Biochemist: The target is peptide-methionine (R)-S-oxide reductase: MFCKHLKVLQRKGRVAHADTEWRKLLTPAQYAVLRKASTERPGSSPLNKEKRSGTFKCAGCGLPLFASSAKFESGTGWPSFTSAHPNAVDELPDYSIPFLPRTEVRCKACQGHIGHVFIDGPAPTGLRYCMNGVAMTFEPSSA

The starting design is a 63-residue minibinder: GSTREERIAEIRRLARAGGLSPKEERYMVKGLRIAKTERSLRRIFRNLKAFAERFEQRRRENQ

The two are predicted to dock like this:
Amino acid sequence: MFCKHLKVLQRKGRVAHADTEWRKLLTPAQYAVLRKASTERPGSSPLNKEKRSGTFKCAGCGLPLFASSAKFESGTGWPSFTSAHPNAVDELPDYSIPFLPRTEVRCKACQGHIGHVFIDGPAPTGLRYCMNGVAMTFEPSSA
Amino acid sequence: GSTREERIAEIRRLARAGGLSPKEERYMVKGLRIAKTERSLRRIFRNLKAFAERFEQRRRENQ
Repeated sequence: MFCKHLKVLQRKGRVAHADTEWRKLLTPAQYAVLRKASTERPGSSPLNKEKRSGTFKCAGCGLPLFASSAKFESGTGWPSFTSAHPNAVDELPDYSIPFLPRTEVRCKACQGHIGHVFIDGPAPTGLRYCMNGVAMTFEPSSA
Repeated sequence: GSTREERIAEIRRLARAGGLSPKEERYMVKGLRIAKTERSLRRIFRNLKAFAERFEQRRRENQ
């Protein structure tokens, strides 16, 4: 029962691990972003240039976060999206830059830091989800 | 041309509409009060407005 409940939560809810387990599951770069909220260098992720149809998933837990159809070229050097999958992310205030608060985006399932969302994006949503590529993996739809 | 006080009042309204806490509201107002130039006041205001508007938009989407 306990294990079945955890599997259901991983698909539909929460994924939680001790920090020592996250360090084993994630590469150092993934861990730094997902668990410690670091930002990758602009232009560093191959996902910037990823153009195939498919799904961008949380690198920490596999939750689908963004469809390739929502991806757009923002010119920032980070993978950018106009919208997230329904119920895929949490958005929280981020006050780390004094008096210039941002809106942090976390994976809803594992609470991993993915990036920030801004309201300077293109139609139809006006949103720009500015995400760290290392926090995500890509699954092509025609694999 | 808004005054500093008009901008503070706007940010308070937006923070409340977005469901931000009283502590968060006070933080945002402090930013507007310590701005030393009109240029920095406008930049801080624009950022705070966008920030609060996102939370208000999310609340409407969830209704």

Structural biologist: All structures and binding outcomes here are computed predictions, untested by experiment.

Biochemist: I'm deciding whether to order the binder's F51A variant. Does it bind better or worse than our reference, the starting design?

Structural biologist: Far worse, by prediction. F51, on the binder's third helix, nestles among the target's P93, Y95, P101 and R102. With alanine, the model cannot place the binder reliably. Cutting the ring back to a methyl group probably leaves too little nonpolar surface to fill that site.

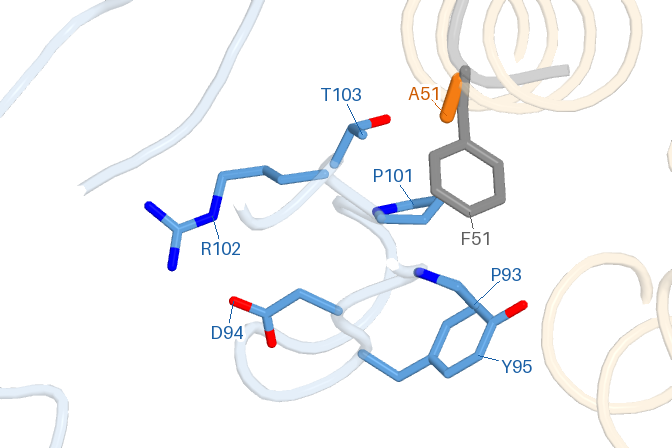
The binder's F51A change near target P93, Y95, P101 and R102, with the old side chain gray, the new one orange and target residues blue. Only one of the repeated predictions is pictured each time, with dashes for its possible hydrogen bonds; the text counts only contacts that most of the models share.

Biochemist: Rate N47M: helps, hurts, or neutral?

Structural biologist: It is predicted to hurt badly. N47, also on helix 3, rests against the target's L100. Methionine might seem a natural partner for leucine, but this candidate has no dependable bound arrangement. The shorter polar amide may matter, though there are no new contacts to judge by.

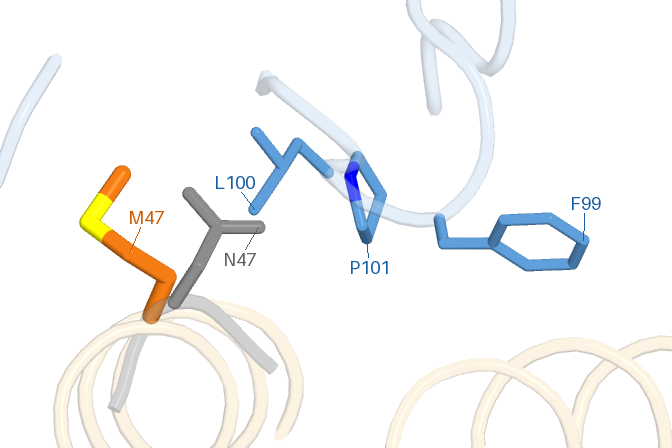
The binder's N47M change beside target F99, L100 and P101.

Biochemist: Claim: A50Y makes a better binder than the reference. Agree or disagree?

Structural biologist: Disagree; it is expected to bind worse. A50 on helix 3 touches the target's I119, and with tyrosine the binder's placement becomes uncertain. I infer that the space is too tight for an aromatic ring.

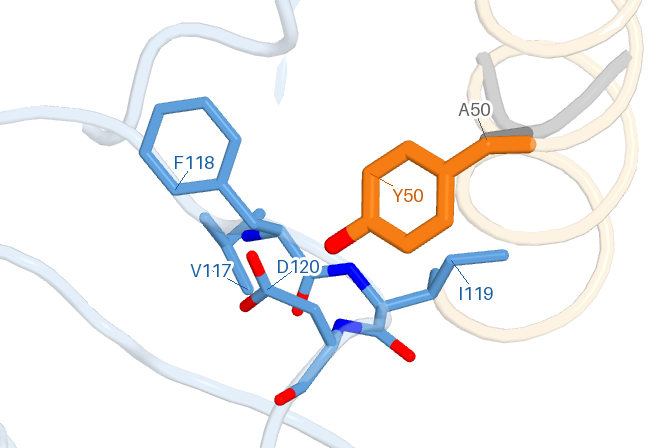
The binder's A50Y variant laid onto the reference pose, near target V117, F118, I119 and D120.

Biochemist: Estimate whether F55M improves, impairs, or maintains binding.

Structural biologist: It greatly improves predicted binding. F55 on helix 3 meets the target's L92, P93 and T103, and methionine keeps P93 and T103. Since it adds no partner, the benefit may come from a flexible chain fitting this strand surface more comfortably than a rigid ring. This candidate becomes the reference.

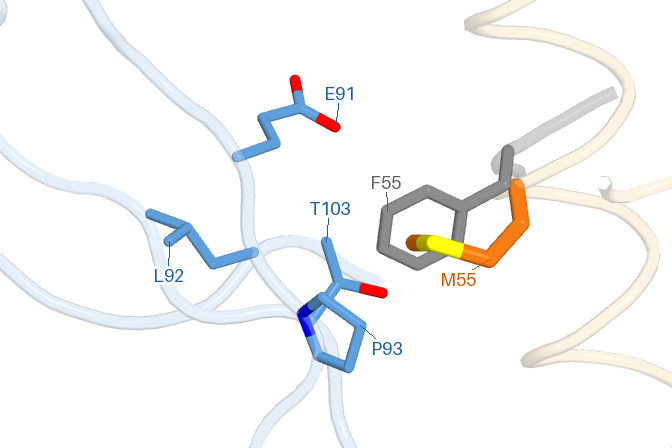
The binder's F55M change beside target E91, L92, P93 and T103.

Biochemist: How do you rate L20I and Q57D as a joint modification?

Structural biologist: Very harmful, the model suggests. The binder's loop residue 20 only grazes target Y95 either way. On helix 3, Q57 brushes target I119 and L127, while aspartate has no lasting contact. Binder N47 even gains a hydrogen bond to the backbone of target P101. These contacts don't explain so large a drop, and neither change can be blamed alone.

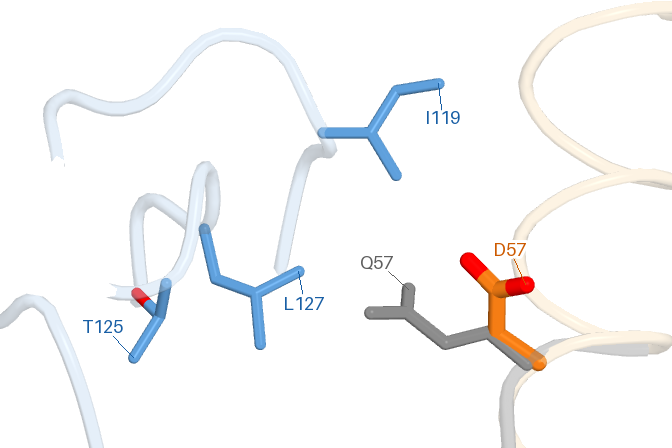
The binder's Q57D change near target I119, T125 and L127.

Biochemist: Would a candidate with S2M and L48S bind better or worse than the reference?

Structural biologist: Better; predicted binding improves. Binder residue 2, in a loop, has no stable target contact before or after. On helix 3, L48 presses against target P101, whereas serine just skims F99 and P101, and binder R43 now reaches target L100. A smaller residue might let the helix settle against that loop, but neither change is isolated. Both carry forward.

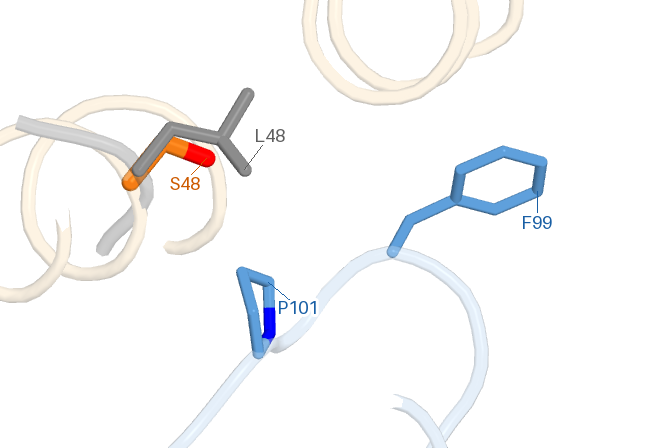
The binder's L48S change beside target F99 and P101.

Biochemist: Does S40P help, hurt, or make no difference?

Structural biologist: It is neutral in the predictions. Neither serine nor proline at this helix 3 position engages the target steadily. Proline often disrupts helices, but may be tolerated this near the start of one. The reference keeps serine.

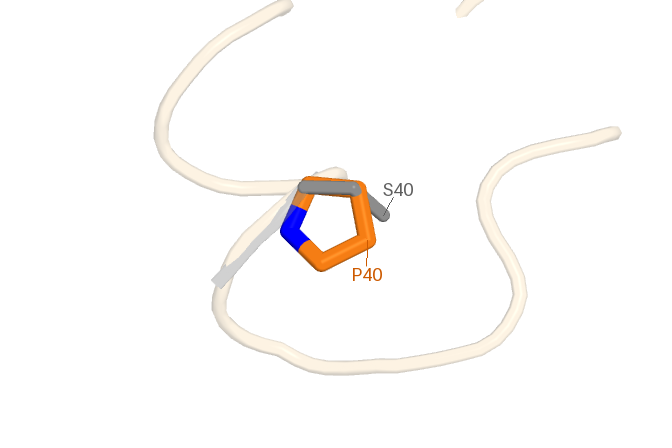
The binder's S40P change, with no target residue close enough to draw.

Biochemist: Suppose I claim that Y27F beats the reference. Do you agree?

Structural biologist: I disagree; its computed binding is far worse. Y27 on helix 2 lies against target Y95 and F99 and hydrogen-bonds to the F99 backbone. Phenylalanine retains only Y95, and binder R43 loses target L100. The missing hydroxyl seems to be what fastens the ring to this loop.

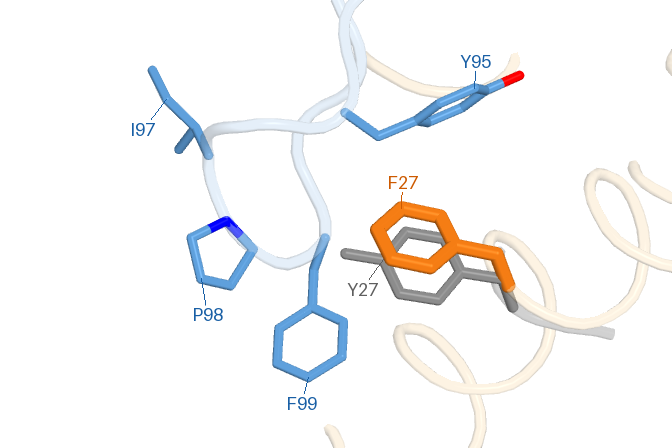
The binder's Y27F change near target Y95, I97, P98 and F99.

Biochemist: What is your estimate for G31F?

Structural biologist: It likely impairs binding, according to the model. G31 on helix 2 hardly reaches target F99, while phenylalanine contacts both P98 and F99. Binder I44 gains target F99, and binder M55 gains target P93. However, the binder's Y27 and K30 lose their packing against F99, and Y27 loses its hydrogen bond. The added ring appears to displace more useful interactions.

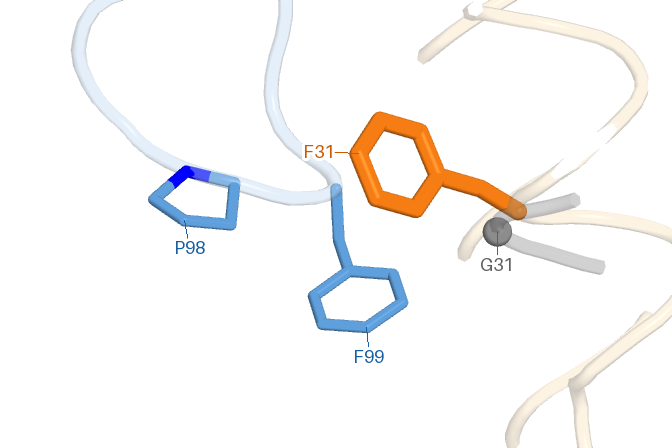
The binder's G31F change beside target P98 and F99.

Biochemist: Rate K30E as a modification.

Structural biologist: Most likely neutral, going by the prediction. Lysine and glutamate both lean on target F99 from helix 2. Reversing the charge matters little, which suggests that the contact uses the methylene groups both side chains offer. The reference is unchanged.

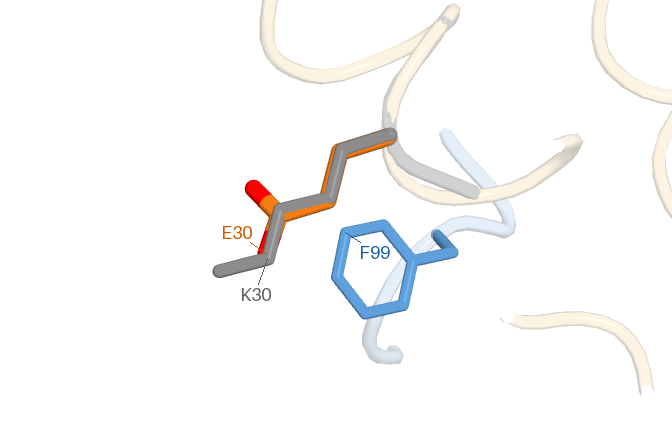
The binder's K30E change next to target F99.

Biochemist: If I order G31M, should I expect better or worse binding?

Structural biologist: Expect much worse. Methionine turns glycine's faint contact with target F99 into a firm one, while binder I44 and M55 pick up target F99 and P93, respectively. But binder Y27 and K30 stop packing against F99, and binder R43 leaves target L100. As with phenylalanine, bulk here seems to crowd out the neighbors.

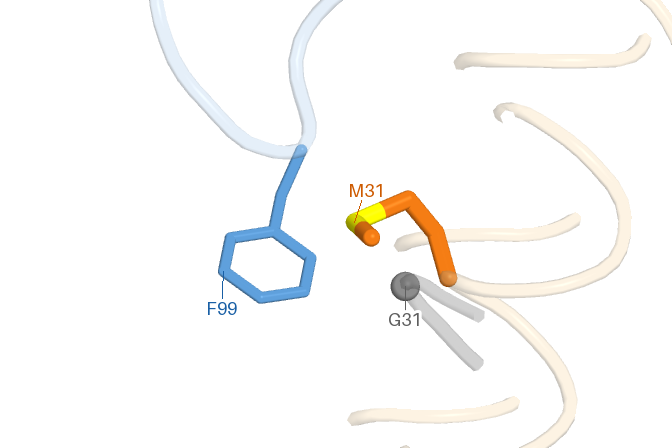
The binder's G31M change next to target F99.

Biochemist: Is S48T helpful, harmful, or neutral?

Structural biologist: Neutral, as modeled. Threonine, like serine, makes only glancing contact with target F99 and P101. Binder M55 gains target P93, while binder R58 loses a hydrogen bond to the backbone of target E91. Either small polar residue seems acceptable, and serine stays.

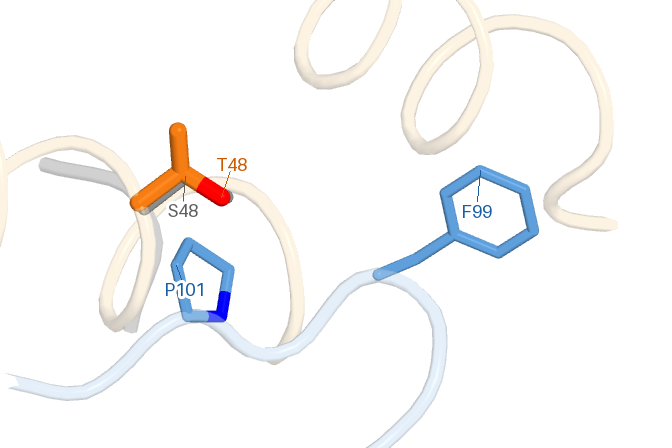
The binder's S48T change beside target F99 and P101.

Biochemist: Claim: F51V is a better binder than the reference. Agree or disagree?

Structural biologist: Agree, it is predicted to bind better. Valine gives up target Y95 but keeps P93, P101 and R102. The binder's M28 and N47 now meet target P101, and its I44 meets target F99. In exchange, binder E53 and R54 lose target I119, and binder R58 loses its bond to the target's E91 backbone.

Valine may let the helices close around the loop while supplying nonpolar bulk that alanine lacks, although the alanine candidate has a different background. F51V joins the reference.

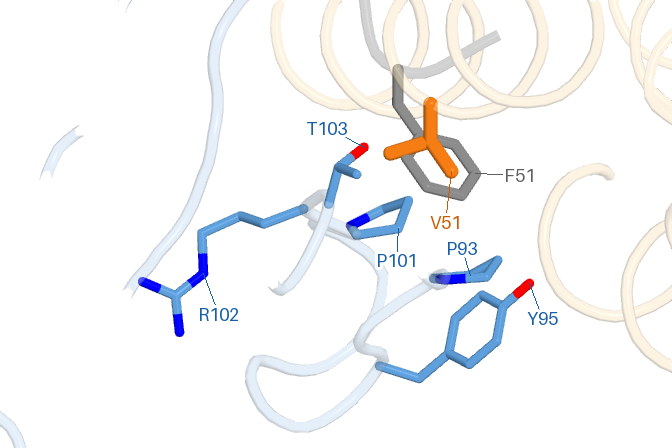
The binder's F51V change among target P93, Y95, P101, R102 and T103.

Biochemist: Would A50T improve, impair, or maintain binding?

Structural biologist: It maintains predicted binding. Threonine sits against target I119 just as alanine does. Set beside the tyrosine result, this suggests room for a modest side chain, with no evident reward. Alanine remains.

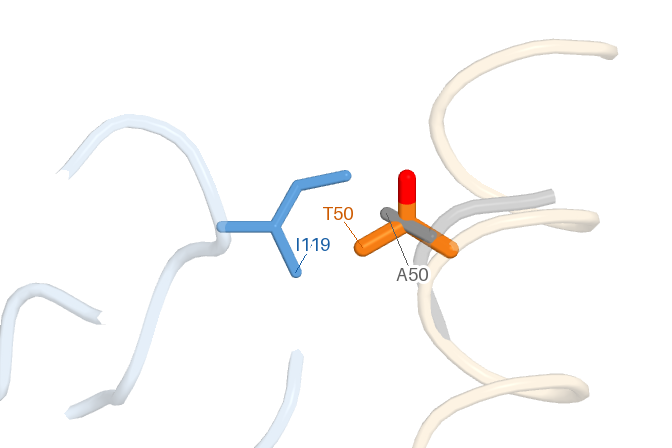
The binder's A50T change next to target I119.

Biochemist: How does K30Y rate as a modification?

Structural biologist: Harmful, the prediction indicates. Tyrosine contacts target F99 just as lysine does, so the contacts leave the decline unexplained. Since glutamate is tolerated, the position may prefer a flexible chain to a broad ring.

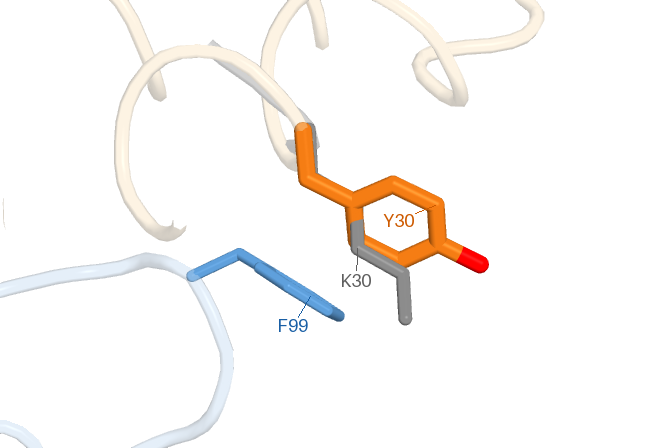
The binder's K30Y change next to target F99.

Biochemist: I'm considering E24F together with R54F. Better or worse than the reference?

Structural biologist: Worse; predicted binding drops steeply. On helix 2, E24 touches and hydrogen-bonds to target Y95; phenylalanine contacts target P93, D94 and Y95 without that bond. On helix 3, R54 forms a salt bridge with target E91, hydrogen-bonds to Y129 and rests on L127. Its replacement offers only packing, against target E91, T103, V117, I119 and L127.

Elsewhere, binder L20 gains target P93, and binder Y27 gains hydrogen bonds to the backbones of target I97 and L100. Binder Y27 and K30 lose their packing against target F99, as does binder R43 against L100. The extra nonpolar contact probably cannot repay the lost polar interactions, though each change's share is unknown.

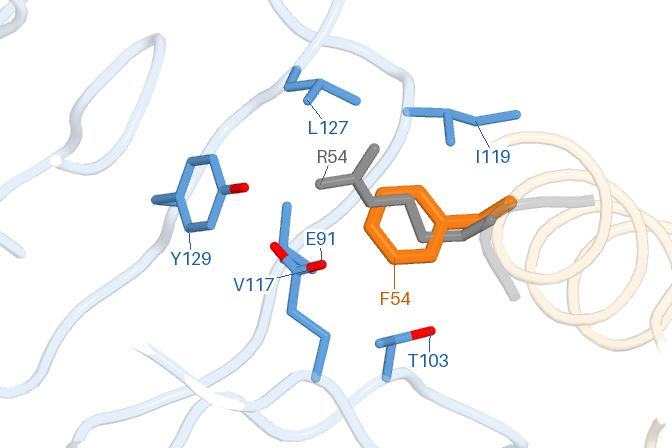
The binder's R54F change among target E91, T103, V117, I119, L127 and Y129.

Biochemist: Rate E24D: helps, hurts, or neutral?

Structural biologist: It hurts predicted binding severely. Aspartate preserves both the contact and the hydrogen bond with target Y95. However, binder M28 shifts from target P101 to Y95, binder N47 loses its bond to the P101 backbone, and binder L20 gains target P93. Reaching Y95 with a shorter chain may pull the rest of the interface out of position.

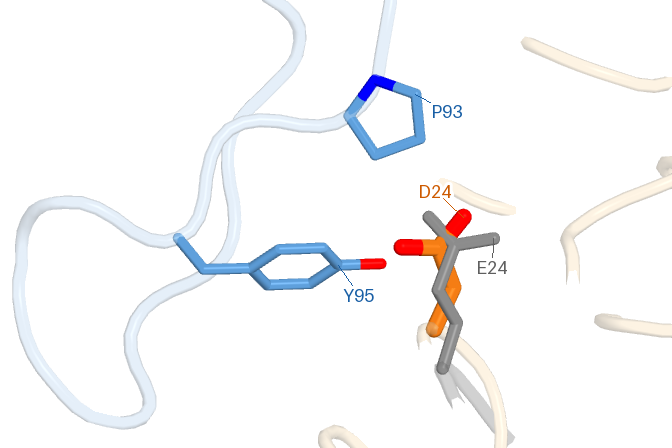
The binder's E24D change beside target P93 and Y95.

Biochemist: Claim: Y27E with R54K outperforms the reference. Your view?

Structural biologist: Disagree; modeled binding is far worse. Glutamate at 27 keeps the contact and backbone hydrogen bond with target F99 but loses Y95. Lysine at 54 keeps the salt bridge to target E91 but loses L127 and Y129. Binder R58 also loses its salt bridge to E91 and its bond to the target's V89 backbone. Each replacement seems to do only part of the original's job, though their effects can't be separated.

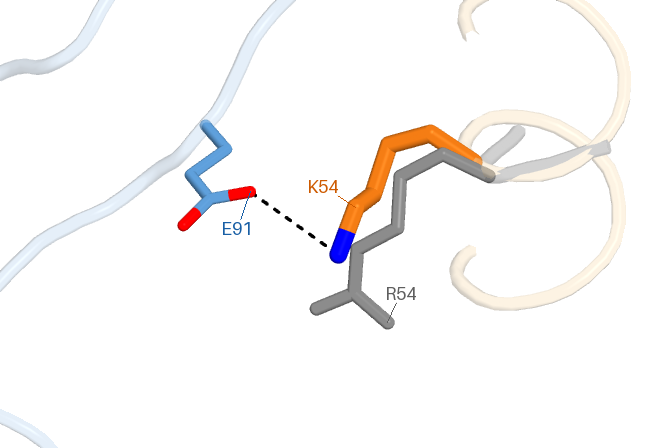
The binder's R54K change near target E91, with the old binder laid onto the new pose.

Biochemist: Which candidate ranks highest overall?

Structural biologist: The one carrying S2M, L48S, F51V and F55M. It has a confidently modeled interface and is predicted to bind far better than the start.

Its sequence is: GMTREERIAEIRRLARAGGLSPKEERYMVKGLRIAKTERSLRRIFRNSKAVAERMEQRRRENQ

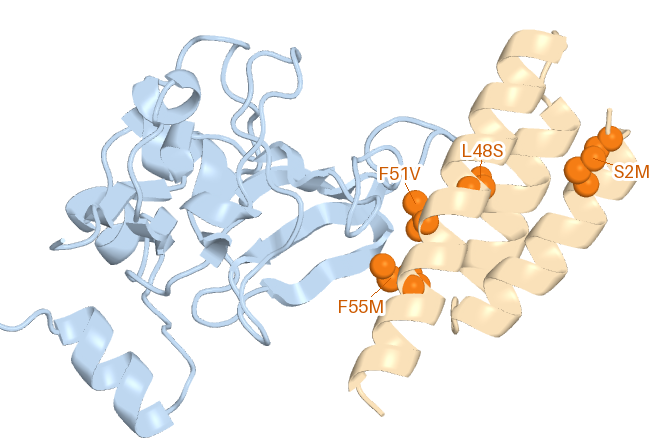
The whole final complex, with the target pale blue, the binder pale orange and the side chains that differ from the start as orange spheres.

Biochemist: So what does this target want from a binder?

Structural biologist: The predictions favor a snug, largely nonpolar fit around the target's loop from Y95 to P101, secured by hydrogen bonds. On binder helix 2, that means glutamate's full reach at 24 for target Y95, and tyrosine's ring and hydroxyl at 27 for target Y95 and F99. Binder M28, K30, I34, R43 and I44 surround the loop, while binder N47 bonds to the backbone of target P101.

Along helix 3, they favor moderate nonpolar side chains near target P93, with valine at 51 and methionine at 55, and small residues at 48 and 50. Arginines at 54 and 58 pair with target E91, and R54 also reaches target Y129, though no single change isolates either arginine's value.

The predictions argue against bulk at binder position 31, tyrosine at 30 or 50, methionine at 47 and alanine at 51. They also caution against trusting conservative swaps such as E24D and Y27F, where a missing methylene or hydroxyl carries a large computed cost.